Student: The target is a carrier domain-containing protein: MTKQELEAVLAEALRRIAPDVDVAEIDGDGDLRQEFDIDSIDFLNLITALGKRFSLPIPEEDYPRLRSFAAIVDYLGEKVV

The starting design is an antibody Fv: VH: QVQLQESGPGLVKPSETLSLTCTVSGFDMEFIGWHWVRQAPGKGLEWLGVIQDDGLITYNTPFTSRLTISVDTSKNQFSLKLSSVTAADTAVYYCAREVPGQGPHWGQGTLVTVSS VL: EIVLTQSPDFQSVTPKEKVTITCRASQSLDKWLVWYQQKPDQSPKLLIKHGSKLQSGIPSRFSGSGSGTDFTLTINSLEAEDAATYYCQQIYSFPLTFGQGTKLEIK

Modelled complex:
């Protein structure tokens, strides 16, 4: 799985939660909950969808690492590669 | 223990089609991608393409007109066809399977020689 | 396509010494680079992923460092079984590409 592929997967998962996401305008280092106005339930749904997509258990202790688009892509790269 | 085994004819005539199958044994079908990679004698590794668990296929650019990758999940088989081969296609062909959190598992490789 | 250039192409080294192999990319990869070891007549074996993370089961004498365009594989206290060819591979974008390889021999 390449960085490019992981970015595309994450962007699609974000669109399912925040349909007005513009991929070109994503602040990679920005806090996703603030940038896209998502709540705790939407965040959990996002993480659950990513875990299912990659057959990857994502423990709650890792959630602090999953605050930005770039950080999630890096996390997925560490876990699925 | 997961094992990947490439199989097919070891000798293919120029202009014909090279066909290989990679068979998985000893495990369940959990994966994120299946790759073909080849290595000409004395040369480096060359990536050919991938099929992902969602069915998306990507080929390396020089091979887009000659290469077909497919999967038969009912047989646990991953296949490669390379048409119009020349001596330059002589190589050891490897299949490799990406498994989440475990890194890639590589087959043993099979030598295919293209010669008259 | 992303070109990876390894250095050196070949190195003959004494056991117990430190070995450094470099990989330079034609564009920034951030940390999206892996290292493989390949012994004669064997398939490649993953050593380092995501630039610096040691793969499970790989001895701690192997380490990876770098990001962006310059990456390094280091073998501290080389052992005889480390005689092999080493490849970097970028996993940043398709098509996936390998470096040309670095062959290590033991004196």
């Amino acid at each position: 799985m390449t960085k490019q592929e992981l970015e595309a997967v994450l962007a699609e998962a974000l669109r399912r939660i925040a349909p007005d996401v513009d991929v070109a305008e994503i602040d990679g280092d920005g806090d996703l909950r603030q940038e896209f106005d998502i709540d705790s339930i939407d965040f959990l749904n996002l993480i659950t969808a990513l875990g299912k997509r990659f057959s990857l258990p994502i423990p709650e202790e890792d959630y602090p690492r999953l605050r930005s688009f770039a950080a999630i892509v890096d996390y997925l790269g560490e876990k699925v590669v | 223990q997961v094992q990947l085994q490439e199989s097919g004819p070891g000798l293919v005539k120029p202009s014909e089609t090279l066909s290989l199958t990679c068979t998985v044994s000893g495990f369940d079908m959990e994966f994120i991608g299946w790759h073909w990679v080849r290595q000409a004698p004395g040369k480096g590794l060359e990536w050919l393409g991938v099929i992902q668990d969602d069915g998306l296929i990507t080929y390396n650019t020089p091979f887009t007109s000659r290469l077909t990758i497919s999967v038969d999940t009912s047989k646990n088989q991953f296949s490669l066809k390379l048409s119009s081969v020349t001596a330059a296609d002589t190589a050891v062909y490897y299949c490799a399977r990406e498994v989440p959190g475990q890194g890639p598992h590589w087959g043993q490789g099979t030598l295919v020689t293209v010669s008259s | 396509e992303i070109v990876l250039t390894q250095s050196p192409d070949f190195q003959s080294v004494t056991p117990k010494e430190k070995v450094t192999i470099t990989c330079r990319a034609s564009q920034s990869l951030d940390k999206w680079l892996v290292w493989y070891q390949q012994k004669p007549d064997q398939s490649p074996k993953l050593l380092i992923k995501h630039g610096s993370k040691l793969q499970s089961g790989i001895p701690s004498r192997f380490s990876g460092s770098g990001s962006g365009t310059d990456f390094t594989l280091t073998i501290n206290s080389l052992e005889a079984e480390d005689a092999a060819t080493y490849y970097c591979q970028q996993i940043y974008s398709f098509p996936l590409t390998f470096g040309q390889g670095t062959k290590l021999e033991i004196k």

How does it sit?

Tutor: All structures and binding effects here are computed estimates, untested by experiment. H: and L: mark the antibody's heavy and light chains, each numbered sequentially, and unprefixed residues are the target's.

The Fv covers both ends of the target chain. Its light chain lies against T2 to L6 and against V73, G77 and V81, while its heavy chain reaches M1, E5 and R53 to S55.

Student: H:Q52, in CDR-H2, rests against E5 and hydrogen-bonds to it. Is H:Q52Y an improvement or a regression?

Tutor: A predicted improvement, so it becomes the current lead. The tyrosine trades E5 for M1, packing against it and bonding to its backbone, which probably secures the target's N-terminus. L:D30 also gains a salt bridge to K3.

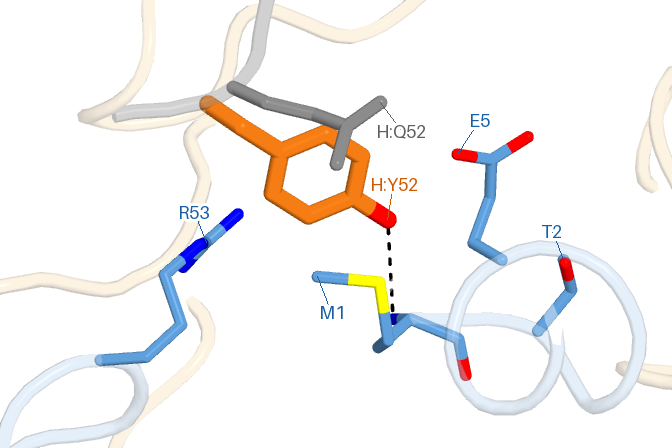
H:Q52Y beside M1, T2, E5 and R53, with the old side chain gray, the new one orange and target residues blue. In every panel, a dashed line is a polar contact in that particular model; the text follows the consensus of the predictions, so the two can differ.

Student: H:D54, in the same loop, touches R53 and forms a salt bridge with it. Does H:D54N leave affinity intact?

Tutor: Yes, predicted affinity is intact, and the lead stays as it is. Asparagine keeps the contact without the charge pair, so that bridge seems dispensable, perhaps because H:D53 also pairs with R53.

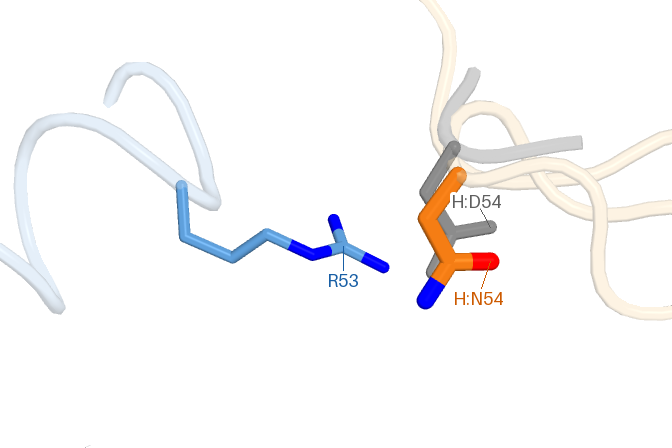
H:D54N beside the target's R53.

Student: L:Y92, in CDR-L3, leans on K3 and makes backbone hydrogen bonds with K3 and Q4. How does L:Y92H look?

Tutor: Unremarkable, with modelled binding about unchanged. Of those contacts histidine keeps only the Q4 bond, and the L:D30 bridge to K3 goes too, suggesting that these K3 contacts add little.

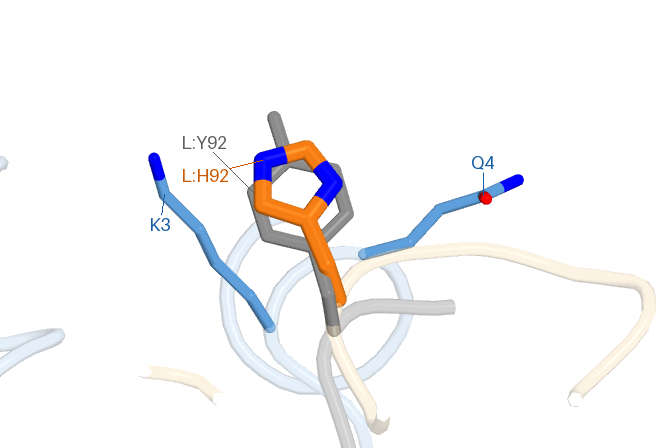
L:Y92H beside the target's K3 and Q4.

Student: Is L:Y92R, replacing that same tyrosine, tolerated without loss of affinity?

Tutor: Yes, with expected affinity about the same. Arginine lies along K3 and retains the Q4 backbone bond. The L:D30 bridge is again absent, at no apparent cost.

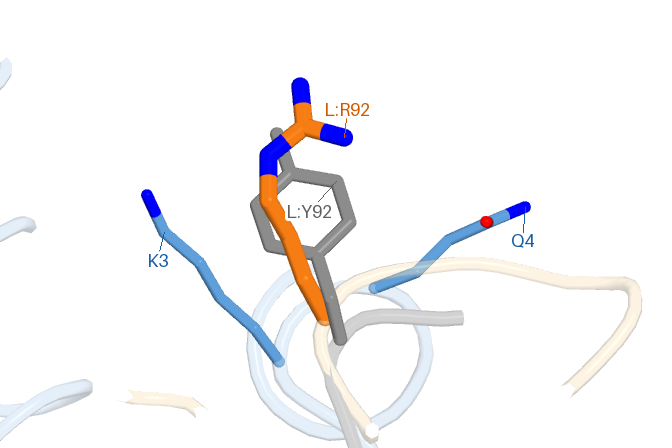
L:Y92R beside the target's K3 and Q4.

Student: I need a binder at least as good as the current lead. L:H50, in CDR-L2, only grazes E78. Does L:H50D clear that bar?

Tutor: No, it is predicted to fall short. Aspartate finds no lasting contact, and its negative charge is probably unwelcome near D74 and E78. The L:D30 bridge also goes, though other variants tolerate that.

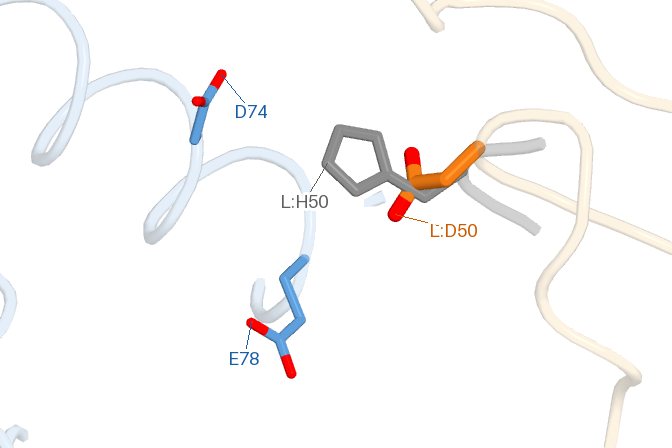
L:H50D near the target's D74 and E78.

Student: H:G103, in CDR-H3, just brushes V81. Which binds more tightly, the H:G103S variant or the current lead?

Tutor: The lead, by a wide predicted margin. The variant cannot be placed reliably on the target, and glycine's faint contact doesn't explain why.

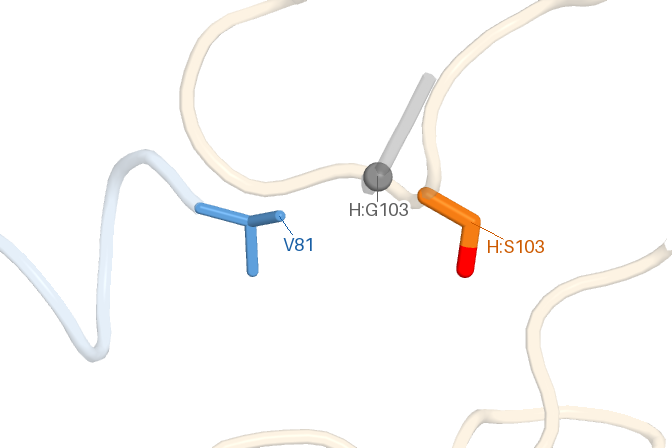
H:G103S near the target's V81.

Student: Back at the tyrosine beside K3 and Q4, is L:Y92N an improvement or a regression?

Tutor: Neither; it is predicted to perform on par. Asparagine gives up the K3 contacts, and L:D30 its bridge, but the Q4 bond survives, presumably because it uses only backbone atoms.

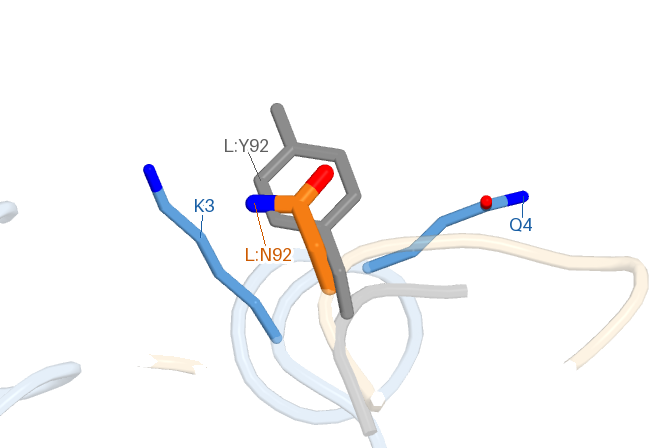
L:Y92N beside the target's K3 and Q4.

Student: Does L:Y92K, next to those same two residues, leave affinity intact?

Tutor: Yes, computed affinity holds. Lysine rests on K3 and keeps the Q4 bond, and the L:D30 bridge remains. The side chain seems to matter little here, and the lead keeps its tyrosine.

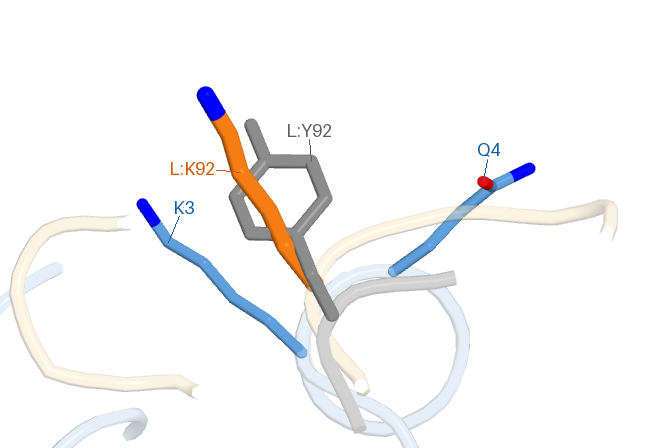
L:Y92K beside the target's K3 and Q4.

Student: H:G101, in CDR-H3, shares a backbone hydrogen bond with K79. How does H:G101F look?

Tutor: Poor; predicted binding deteriorates. Phenylalanine keeps the bond and adds packing against the target's L56, P57 and K79, so the contacts don't account for the loss. The loop may need glycine's flexibility.

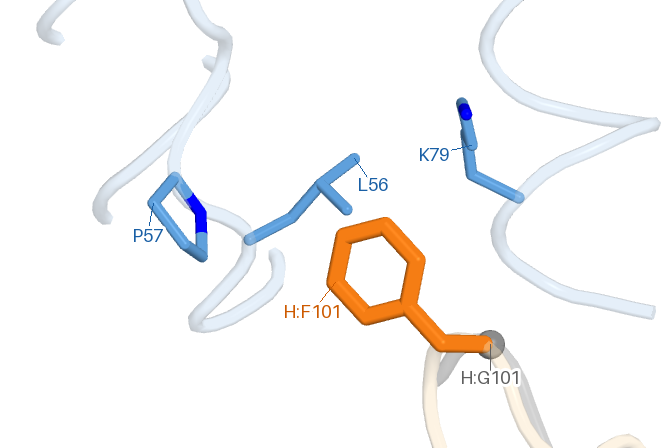
H:G101F beside the target's L56, P57 and K79.

Student: L:W32, in CDR-L1, nestles among T2, K3, L6, V73 and G77. Is L:W32D tolerated?

Tutor: No, predicted affinity falls sharply, and no dependable binding arrangement emerges. The broad ring spans both terminal regions of the target. A small, charged aspartate probably cannot replace that packing, and it may also repel D74.

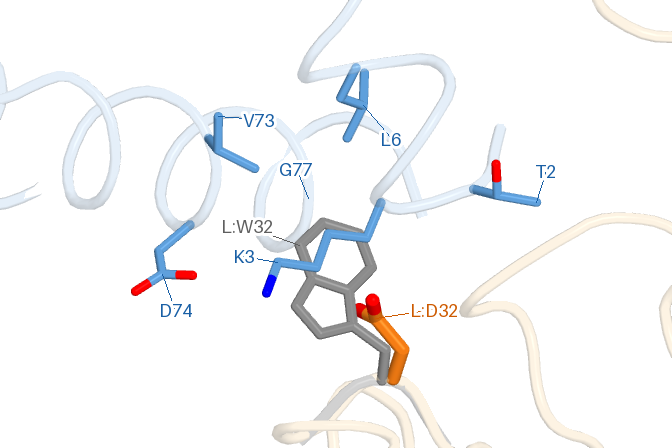
L:W32D overlaid on the lead's pose, with T2, K3, L6, V73, D74 and G77.

Student: L:V34, also in CDR-L1, makes no consistent contact with the target. Does L:V34F at least match the current lead?

Tutor: Yes, and it is predicted to surpass it, so this change joins H:Q52Y in the lead. Phenylalanine reaches V81, likely filling hydrophobic space that valine is too short to occupy. H:Y52 also gains packing and a hydrogen bond with E5.

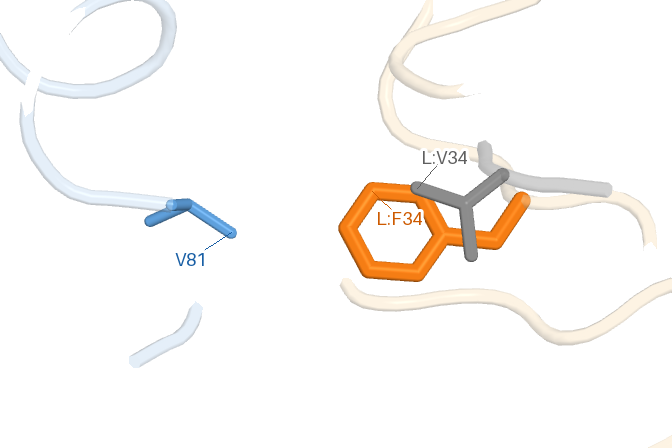
L:V34F beside the target's V81.

Student: L:F94, in CDR-L3, sits against T2 and E5. Which binds more tightly, the L:F94L variant or the current lead?

Tutor: The variant, by a large predicted margin, and the change is carried forward. Leucine touches the same two residues, while H:D54 picks up packing against R53. The contacts hardly explain so large a gain, but a smaller, nonaromatic side chain may fit more comfortably.

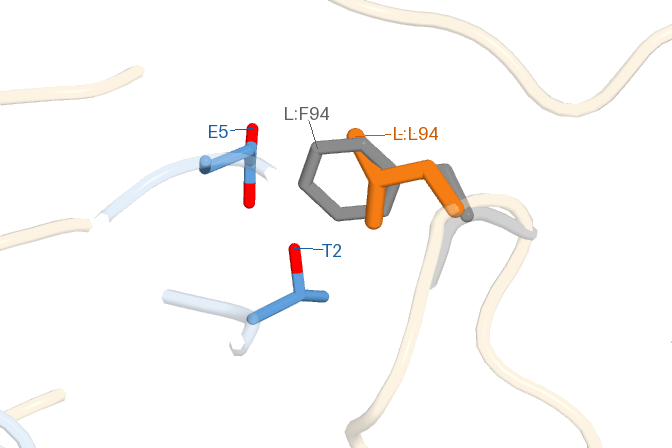
L:F94L beside the target's T2 and E5.

Student: The framework residue L:K49 hydrogen-bonds to the backbone of V81. Is L:K49V an improvement or a regression?

Tutor: A predicted regression. Valine touches V81 but cannot make that bond, and L:H50 loses its own bond to the G77 backbone. Lysine's long, positive side chain probably suits the target's C-terminal end better than a short hydrophobic one.

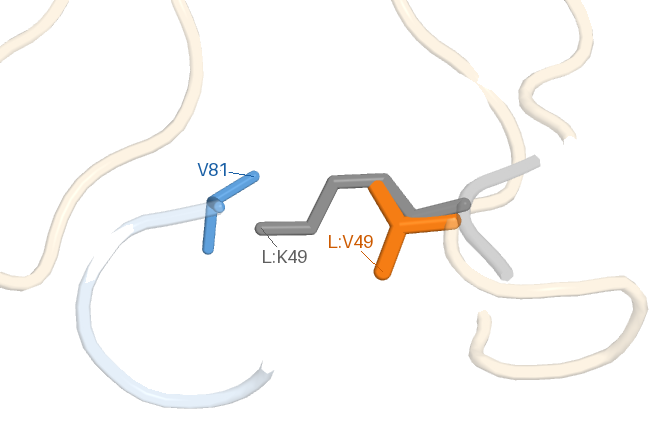
L:K49V beside the target's V81.

Student: H:G103 still only skims V81. Does H:G103D leave affinity intact?

Tutor: Yes, modelled affinity is about the same, and the lead keeps glycine. Aspartate has no stable contact, and H:D54 stops packing against R53. Glycine therefore doesn't seem essential here. The serine change sits in an earlier lead, but the contacts leave the contrast unexplained.

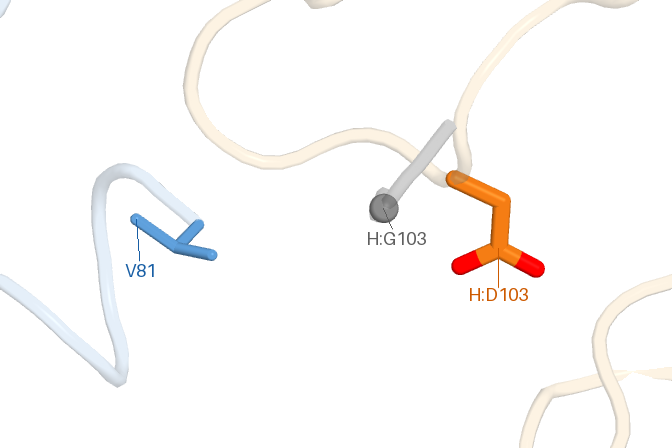
H:G103D near the target's V81.

Student: L:L94 now rests on T2 and E5. How does L:L94Y look?

Tutor: Poor, with weaker binding expected. Tyrosine keeps both contacts and bonds to the M1 backbone. However, H:Y52 leaves E5 to bond with that backbone too, and H:D54 loses its R53 packing. As with phenylalanine, an aromatic ring may be too bulky here.

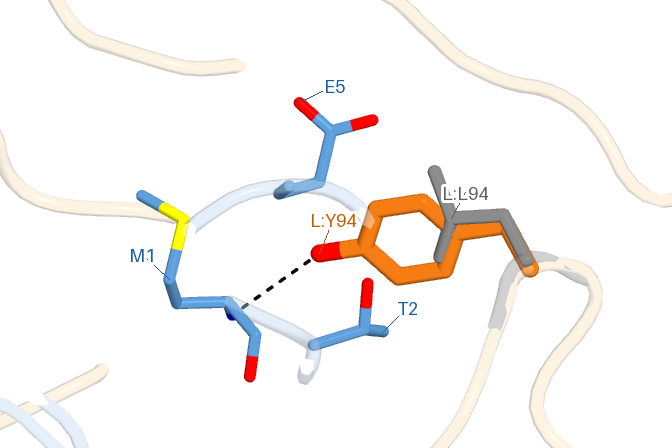
L:L94Y beside the target's M1, T2 and E5.

Student: In the current lead, H:Y52 lies against M1 and E5 and hydrogen-bonds to E5. Is H:Y52W tolerated?

Tutor: No, computed affinity drops. Tryptophan touches both residues but loses the hydrogen bond. Packing also lapses between H:D54 and R53, L:Y92 and Q4, and L:L94 and E5, suggesting that the larger ring unsettles its surroundings.

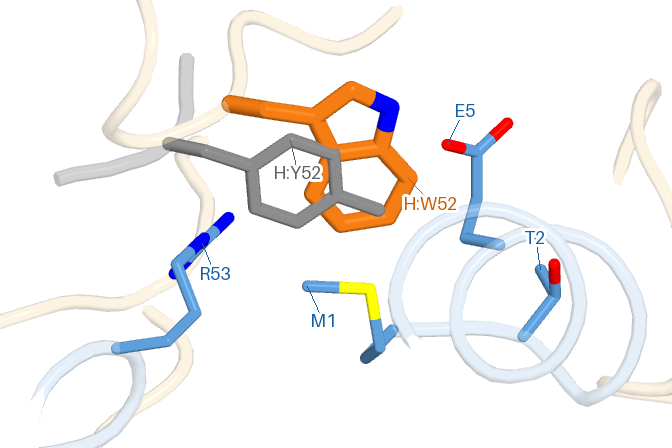
H:Y52W beside the target's M1, T2, E5 and R53.

Student: For that same tyrosine on M1 and E5, is H:Y52H at least as good as the current lead?

Tutor: Yes, it is predicted to match the lead, which keeps tyrosine. Histidine preserves both contacts and the E5 bond. M1 packing together with a hydrogen bond seems to be what counts, since glutamine lacks the first and tryptophan the second.

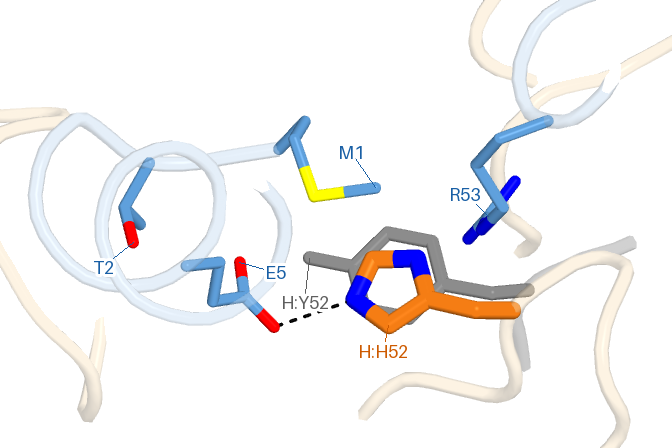
H:Y52H beside the target's M1, T2, E5 and R53.

Student: Which design comes out best overall?

Tutor: The one carrying H:Q52Y, L:V34F and L:F94L, which has a confidently modelled interface and is predicted to bind far better than the start: VH: QVQLQESGPGLVKPSETLSLTCTVSGFDMEFIGWHWVRQAPGKGLEWLGVIYDDGLITYNTPFTSRLTISVDTSKNQFSLKLSSVTAADTAVYYCAREVPGQGPHWGQGTLVTVSS VL: EIVLTQSPDFQSVTPKEKVTITCRASQSLDKWLFWYQQKPDQSPKLLIKHGSKLQSGIPSRFSGSGSGTDFTLTINSLEAEDAATYYCQQIYSLPLTFGQGTKLEIK

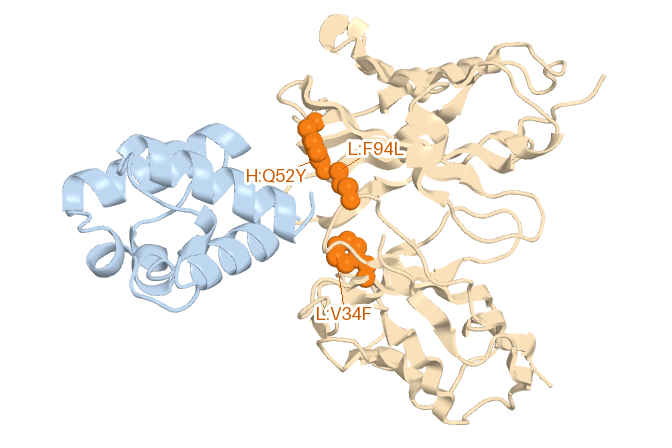
The whole final complex, with the target pale blue, the binder pale orange and side chains that differ from the start as orange spheres.

Student: What does this target want from a binder?

Tutor: The predictions favor holding both ends of its chain with well-sized side chains. That means tryptophan at L:32 spanning the two ends, phenylalanine at L:34 reaching V81, leucine at L:94 against T2 and E5, and tyrosine or histidine at H:52 to combine M1 packing with a hydrogen bond. They also favor lysine at L:49 for the V81 backbone and glycine at H:101 beside K79. L:92 keeps its backbone bond to Q4 with varied side chains, and H:54 can do without its charge.

They disfavor aspartate at L:32 or L:50, near the acidic D74 and E78, as well as aromatic rings at L:94, phenylalanine at H:101, tryptophan at H:52, valine at L:49 and serine at H:103.